How can a few protein loops cover a broad hydrophobic surface and also satisfy the charged side chains beside it? That was the problem posed by this site on a bacterial nucleotidyltransferase domain-containing protein, where valines, leucines and isoleucines lay next to an acidic stretch of helix. The binder was a nanobody. Every structure and outcome here came from computational prediction, and none was confirmed by experiment.

Target sequence: MYGKKIRRVILYGSHVRGEATRDSDVDILVLVDESLNPVEVRRSLSDLLFDILLEEGKLISVITLPEHFFENHNYPFMLNVKKEGVRV

Starting nanobody: QVQLQESGGGLEQAGDSLRLSCAASGLTLRTRGVGWFRQAPGKEREFVAYIFPIFDSTYYTNSVKGRFTISRDNAKNTVYLQMNSLKPEDTAVYYCARDRFLSNYDDEEEYNYWGQGTQVTVSS

Folding the sequences together gives this model.
């Protein structure tokens, strides 16, 4: 639906650090083109994320941000993802 | 019965193209990452390509970037590996696997269901 306007999908948190347990959430950051509304992009995943929870028992936490905002800000969250995040 | 089944392997010449299929039964591929691995004779199994369920994000090992394309058909519960510009070093048994969690790495230990493999042989 969004094509190449989905710029990056990044895994971070305990799964990247090798600290995950079977009950650990999966933390995903989606970076989107500036022309997209991050709220609408996040909402487009709701059915898929619900199905993953029902079928696999895995809660996936997804944050969506404009790529420019992520690159140009260094709040603690952005610094942690830039340091340890792995593009998927 | 949970099964992944690879197909489409064969004997090709360098420069040819081949498409592999990984069909699932008894499990769905839509909600999980799916990877392709390959094992050449006398070598360790190595990562080739990966497709992630969120926006079908893809990742490739460097030696196949630009030549191979992974894709998914959820209606057929099947993942494909399109292999273009084949080289003799692509000769291997190719395996598909579904990840245990949302795997983002070429780590085969993150996969809990594996196919039986399909042989690809590329002659010069």
């Amino acid at each position: 639906m969004y094509g190449k306007k989905i710029r990056r999908v990044i895994l971070y948190g305990s799964h990247v650090r090798g600290e995950a347990t079977r009950d650990s959430d999966v933390d995903i950051l989606v970076l989107v083109d500036e022309s997209l509304n991050p709220v609408e992009v996040r909402r487009s995943l709701s059915d898929l994320l619900f199905d993953i929870l029902l079928e696999e028992g895995k809660l996936i936490s997804v944050i969506t941000l404009p790529e420019h905002f992520f690159e140009n800000h260094n709040y603690p969250f952005m610094l942690n993802v830039k340091k340890e995040g792995v593009r998927v | 019965q949970v099964q992944l089944q690879e197909s489409g392997g064969g004997l090709e010449q360098a420069g040819d193209s081949l498409r592999l299929s990984c069909a699932a039964s008894g499990l769905t591929l839509r909600t999980r990452g799916v990877g392709w691995f390959r094992q050449a004779p006398g070598k360790e199994r190595e990562f080739v390509a990966y497709i992630f369920p969120i926006f079908d994000s893809t990742y490739y090992t460097n030696s196949v970037k630009g030549r191979f394309t992974i894709s998914r058909d959820n209606a057929k519960n099947t993942v494909y590996l399109q292999m273009n510009s084949l080289k003799p070093e692509d000769t291997a048994v190719y395996y598909c696997a579904r990840d245990r969690f949302l795997s983002n790495y070429d780590d085969e230990e993150e996969y809990n269901y594996w196919g039986q493999g399909t042989q690809v042989t590329v002659s010069s």

Residues are numbered sequentially along each chain, not by an antibody convention. At the start, R30, T31 and R32 in the nanobody's CDR1 loop faced the target's acidic D51, E55 and E56. In CDR2, F52, I54 and F55 lay against hydrophobic side chains, and S57 hydrogen-bonded to the target backbone. CDR3 touched the target through F101, L102 and Y105. Each design made substitutions in the running best, which was initially this nanobody.

## Design 1: F55 and F101

F55→I + F101→Q ranked far worse than the starting nanobody. The binder's F55 ring had sat among target Y2, I6, V30, V41 and L45, while F101 had rested on target K58. The variant could not be placed reliably, so its contacts were unknown. A shorter, branched isoleucine might have filled that pocket poorly, but either substitution could have been responsible.

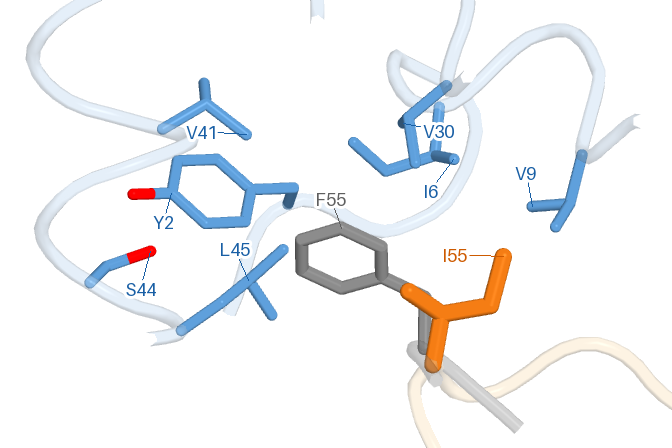
F55→I, with the old side chain in gray, the new one in orange, and target residues including Y2, I6, V30, V41 and L45 in blue. These views use one predicted model apiece and draw its polar contacts as dashes; only those that persist from model to model count as bonds in the text.

## Design 2: Y50, F55, R98 and S103

Y50→F + F55→Y + R98→K + S103→G was predicted to diminish binding sharply, and no trustworthy complex emerged. Binder Y50 and S103 had lacked steady contacts, and R98 had only grazed target E56. That cast suspicion on position 55, where tyrosine would bring a hydroxyl into largely nonpolar surroundings, though nothing isolated it.

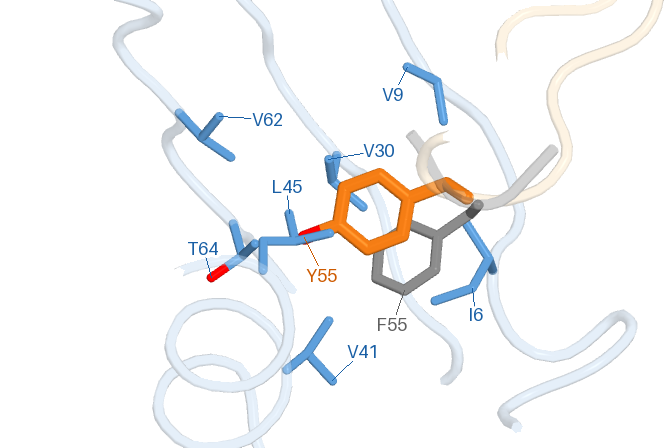
F55→Y, laid onto the earlier pose, among target I6, V30, V41, L45 and V62.

## Design 3: R30 and S103

The predicted effect of R30→L + S103→A was negative. Leucine gave up the salt bridge and packing that R30 had with target D51, while A103 found target H15. CDR1 contacts rearranged: R32 picked up target D51 and I52, and T31 traded target I52 for L48 and lost its hydrogen bond to E55. Those losses plausibly outweighed the gains.

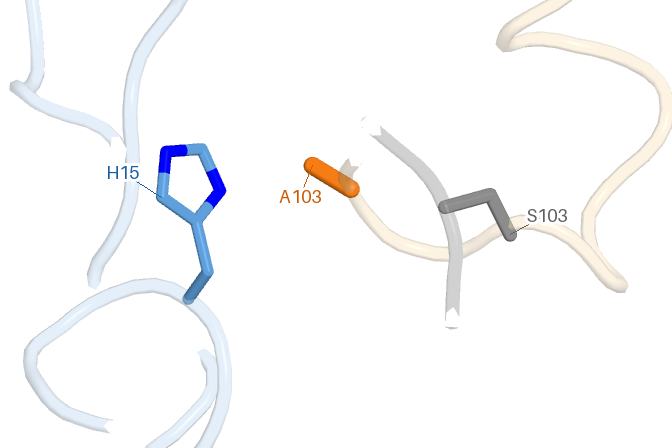
S103→A beside target H15.

## Design 4: T31 and F55

T31→S + F55→L was predicted to be strongly deleterious. The binder's T31 had touched target D51 and I52 and hydrogen-bonded to E55. Serine kept the hydroxyl but dropped a methyl group, while leucine replaced the broad ring at 55. Both may have reduced packing, although the modelled complex was too uncertain to tell.

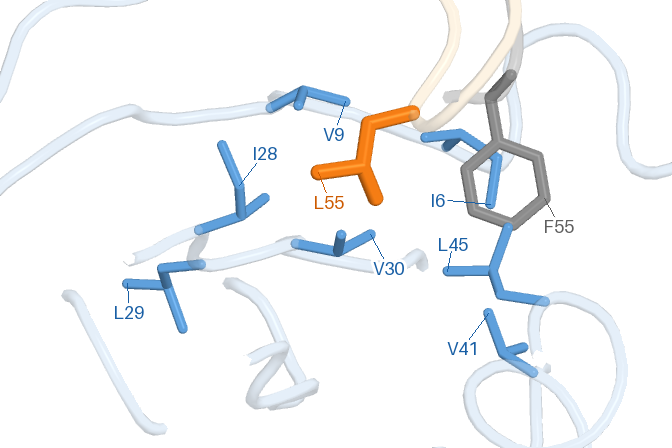
F55→L, superimposed on the earlier pose, near target I6, V30, V41 and L45.

## Design 5: F55 and N104

With F55→G + N104→D, the nanobody ranked far worse and had no dependable placement. Glycine removed the whole side chain that had occupied the hydrophobic pocket and would also have made the loop more flexible. Binder N104 had made no steady contact, but its new negative charge could have contributed too.

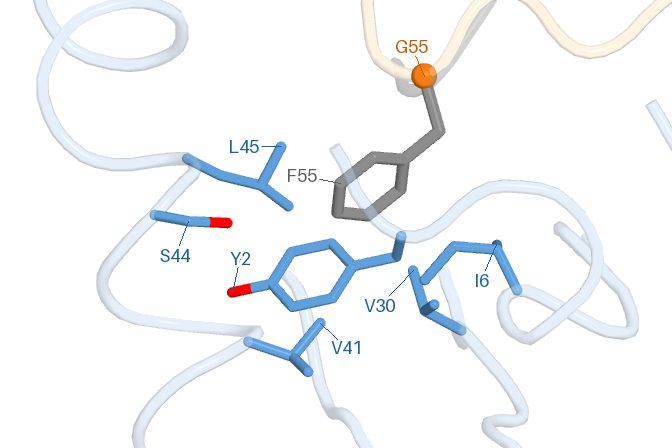
F55→G, laid onto the earlier pose, with target Y2, I6, V30, V41 and L45.

## Design 6: R30 and S57

R30→H + S57→M had a large negative predicted effect. Histidine, shorter and usually uncharged, would be a weak stand-in for the arginine paired with target D51. Methionine lacked the hydroxyl of S57, which had touched target V9 and hydrogen-bonded to the V88 backbone. Without a credible bound structure, both explanations remained guesses.

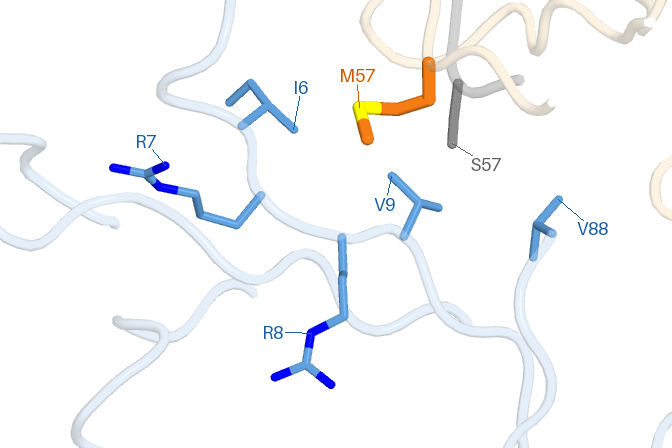
S57→M near target R7, R8, V9 and V88.

## Design 7: N104

On its own, N104→D was predicted to diminish binding greatly. Contacts did not explain this, since the asparagine had no steady target partner and the variant's placement was uncertain. The result also changed how to read design 5, whose drop could not simply be assigned to losing the ring at 55.

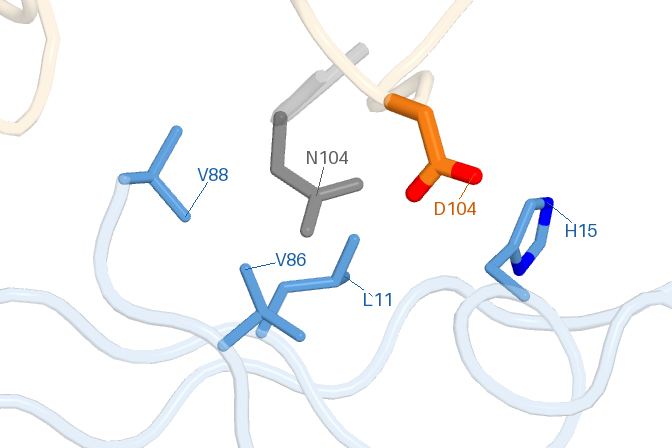
N104→D, overlaid on the earlier pose, with target L11, H15, V86 and V88.

## Design 8: T31, R32, F52 and Y105

T31→L + R32→K + F52→Y + Y105→S ranked far worse, leaving no reliable complex to inspect. Leucine removed the hydroxyl from a residue hydrogen-bonded to target E55, and lysine altered the partner of target E56. Binder F52 had lain against target V9, I28 and V88, and Y105 against target V86. With all three loops changed, the cause could not be located.

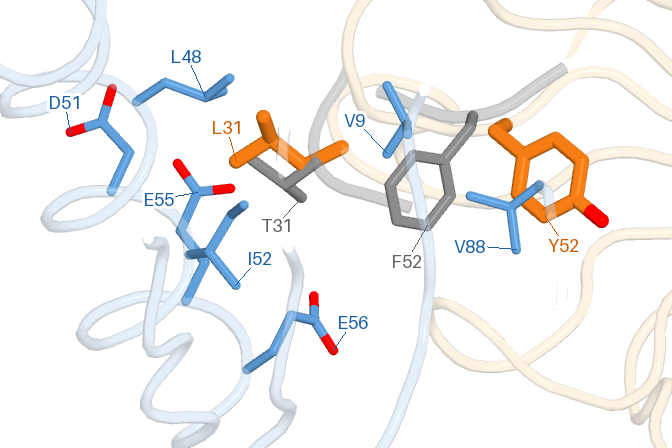
T31→L and F52→Y with target V9, D51, I52, E55 and V88.

## Design 9: F101 and N104

F101→K + N104→D was predicted to be roughly neutral and was not kept. Position 101 lost its contact with target K58, neither new residue found a steady partner, and binder I54 gained target I60. The aspartate that had been so costly alone was tolerated here. Perhaps lysine offset its charge, but the contacts offered no clear answer.

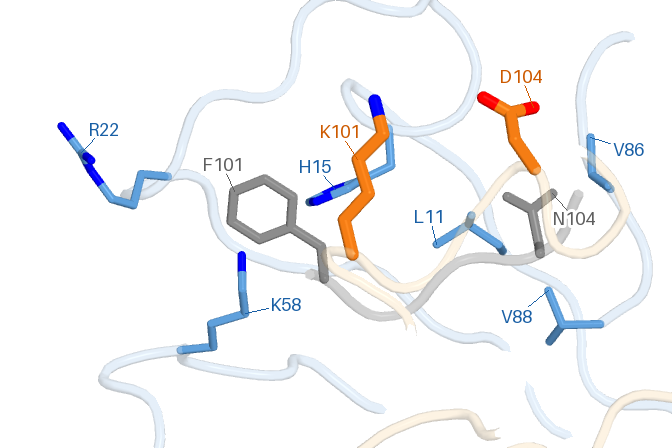
F101→K + N104→D with target H15, R22, K58 and V86.

## Design 10: L102

L102→I ranked about level with the running best. Leucine had rested on target V26, whereas isoleucine only brushed target L11, suggesting that this position tolerated some change in hydrophobic shape. The starting nanobody remained the running best.

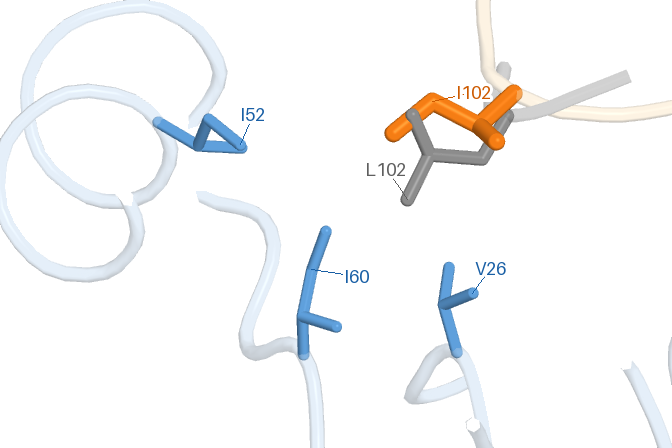
L102→I near target V26, I52 and I60.

## Design 11: S103 and Y105

S103→H + Y105→P was predicted to boost binding, and both substitutions were carried forward. Where serine had lacked a steady partner, H103 lay against target H15 and hydrogen-bonded to it, as a flat, polar ring can. Proline surrendered the contact with target V86, and binder T31 gained a hydrogen bond to target E56. The histidine pairing was an appealing explanation, but proline might also have helped by stiffening CDR3.

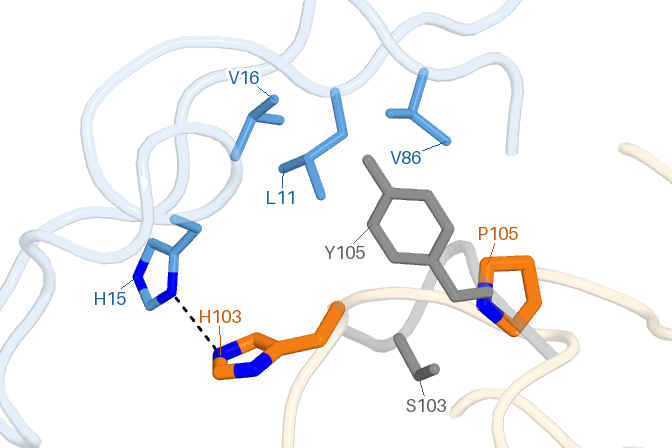
S103→H + Y105→P with target L11, H15, V16 and V86.

## Design 12: G33 and F101

G33→P + F101→A ranked better and became the running best. Neither new residue steadily touched the target, and the contact with target K58 disappeared. Elsewhere, binder R32 gained a salt bridge to target E55, while binder Y50 and I54 reached target V88 and V9, respectively. Binder R30 lost its packing against target D51, and T31 its hydrogen bond to target E56. The benefit therefore seemed indirect, possibly through loop shape.

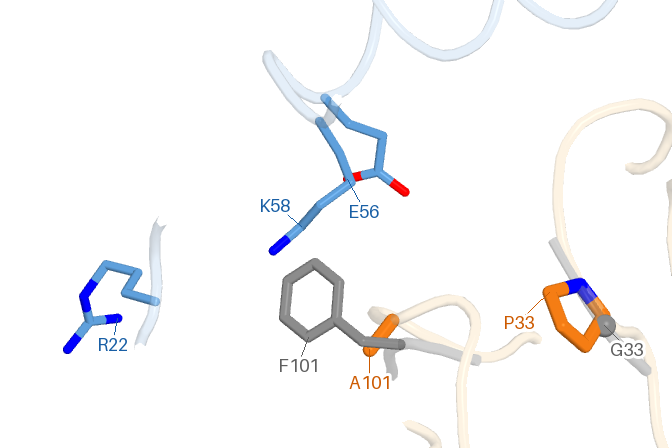
G33→P + F101→A with target R22, E56 and K58.

## Design 13: R32, F52, S57 and L102

The predicted effect of R32→Q + F52→Y + S57→I + L102→Y was positive, and all four were kept. Y102 retained leucine's contacts with target V26 and I60 and extended to I52 and K58. Q32 gave up the salt bridges to target E55 and E56 but hydrogen-bonded to E56, which also paired with binder R98.

In CDR2, I57 exchanged a backbone hydrogen bond for packing against target V88 and stayed on V9, which binder Y52 and I54 no longer touched. Broader coverage by Y102 may have helped, but no single substitution could claim the gain.

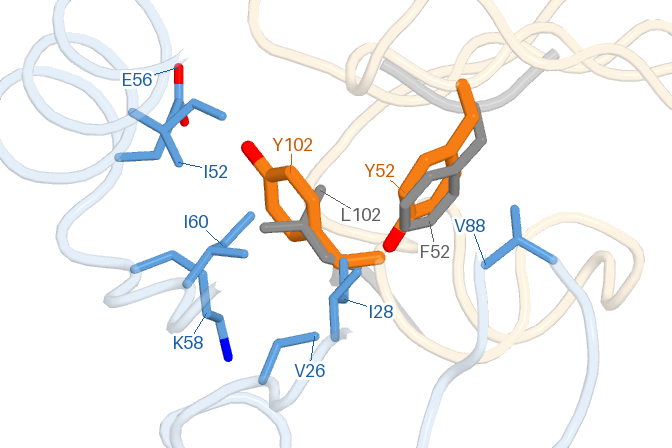
L102→Y and F52→Y with target V26, I28, I52, K58, I60 and V88.

## Design 14: Y52 and F55

Y52→F + F55→L was predicted to be deleterious. Position 52 kept target I28 and V88 with or without its hydroxyl. L55 stayed in the pocket but no longer reached target V41, while binder I54 gained target L49 and I60. Incomplete filling of the pocket seemed the likelier cause, although the two substitutions were not separated.

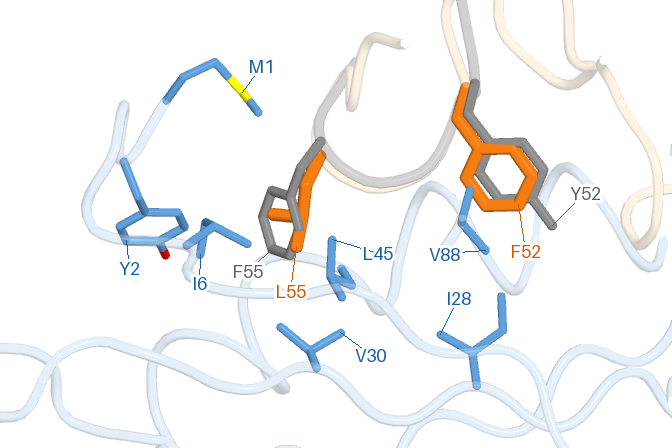
Y52→F + F55→L with target Y2, I6, I28, V30, L45 and V88.

## Design 15: F55

F55→M ranked far worse than the running best. Methionine retained target Y2, I6 and L45 but lost V30 and V41. Binder I57 also lost target V88, while binder I54 and H103 gained target I60 and L11, respectively. Here position 55 was changed alone, and hydrophobicity by itself was apparently insufficient. The pocket seemed to favor a broad, rigid, nonpolar ring, consistent with the isoleucine, tyrosine, leucine and glycine designs.

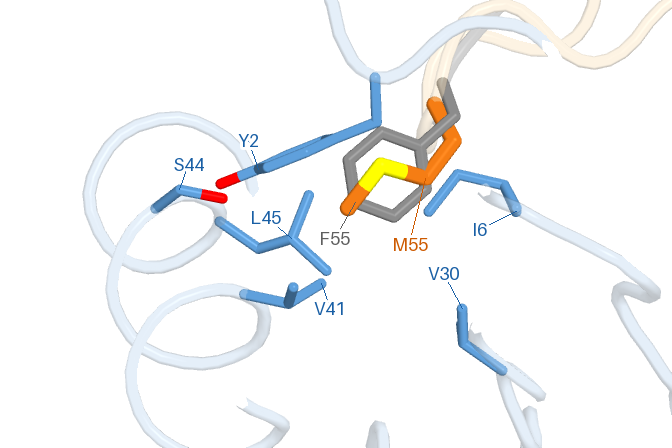
F55→M among target Y2, I6, V30, V41 and L45.

## Design 16: D99

D99→N was predicted to be beneficial and entered the running best. Neither side chain had a steady target contact. Elsewhere, binder T31 gained packing against target L48 and E55, and Y50 hydrogen-bonded to the target's V88 backbone. Binder Q32 and I57 lost packing against target E56 and V88, respectively. Removing a negative charge may have eased the approach to an acidic surface or adjusted CDR3, though both ideas were inferences.

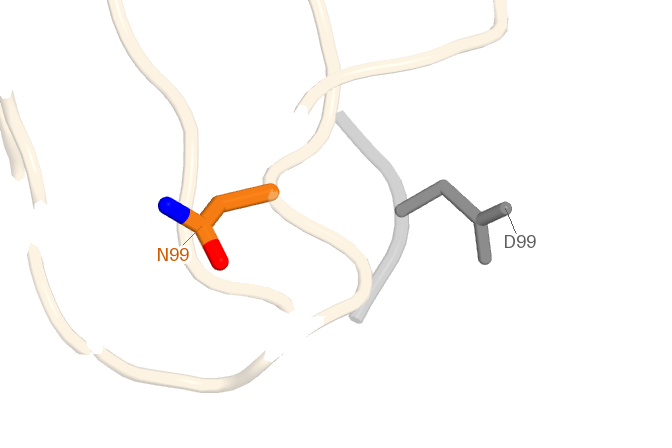
D99→N, with the old binder laid onto the new pose and no target residue near enough to draw.

## Design 17: P53, I54, Y59 and R98

P53→Y + I54→Y + Y59→D + R98→Y was predicted to diminish binding severely, and no convincing complex resulted. Every replaced residue had been engaged: P53 with target L48, I54 with target L45 and L49, Y59 with target R87 and V88, and R98 in a salt bridge with target E56. Crowding by bulky tyrosines, lost packing and the missing positive charge were all possible causes.

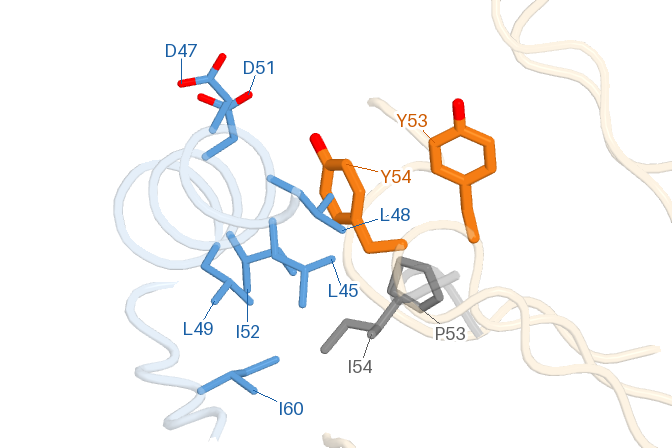
P53→Y and I54→Y, laid onto the earlier pose, beside target L45, L48, L49 and I52.

## What the predictions favored

Design 16 was the overall best, ranking far better than the start with a confidently predicted interface. It carried R32→Q + G33→P + F52→Y + S57→I + D99→N + F101→A + L102→Y + S103→H + Y105→P.

Its sequence: QVQLQESGGGLEQAGDSLRLSCAASGLTLRTQPVGWFRQAPGKEREFVAYIYPIFDITYYTNSVKGRFTISRDNAKNTVYLQMNSLKPEDTAVYYCARNRAYHNPDDEEEYNYWGQGTQVTVSS

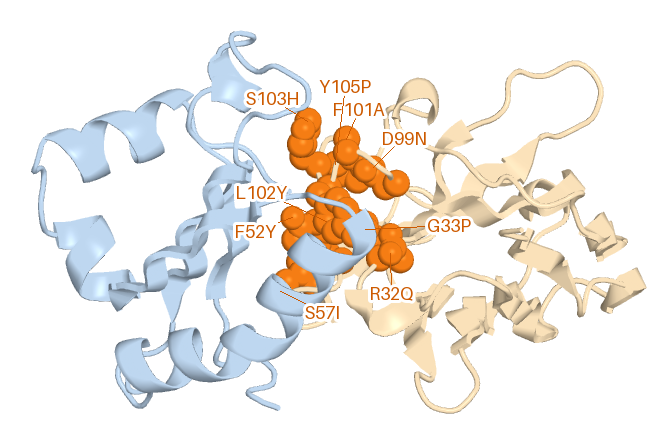
The whole complex, with the target in pale blue, the binder in pale orange and side chains that differ from the start as orange spheres.

The predictions favored a hydrophobic anchor in CDR2, most clearly phenylalanine at binder position 55, filling the pocket of target Y2, I6, V30, V41 and L45. Beside it, compact P53 and I54 covered the target's helical leucines, I57 met target V9, and tyrosines at 50, 52 and 59 gathered around target V88.

Along the acidic helix, the favored binder offered positive charges and hydrogen-bond donors: R30 for target D51, T31 for target E55, and Q32 and R98 for target E56. In CDR3, it spread a large aromatic at 102 across target I52, E56, K58 and I60 and paired histidine at 103 with target H15. Those two residues, like the prolines at 33 and 105, were supported only in combination, whereas neutral asparagine at 99 was favored on its own.

The predictions argued against making position 55 smaller, more flexible or more polar, and against adding aspartate alone at 104. More tentatively, they discouraged removing the polar contacts at 30 and 31 or crowding 53 and 54. Overall, they favored a binder that filled the pocket with a phenyl ring, covered the hydrophobic surface around it and gave the neighboring acidic side chains polar partners.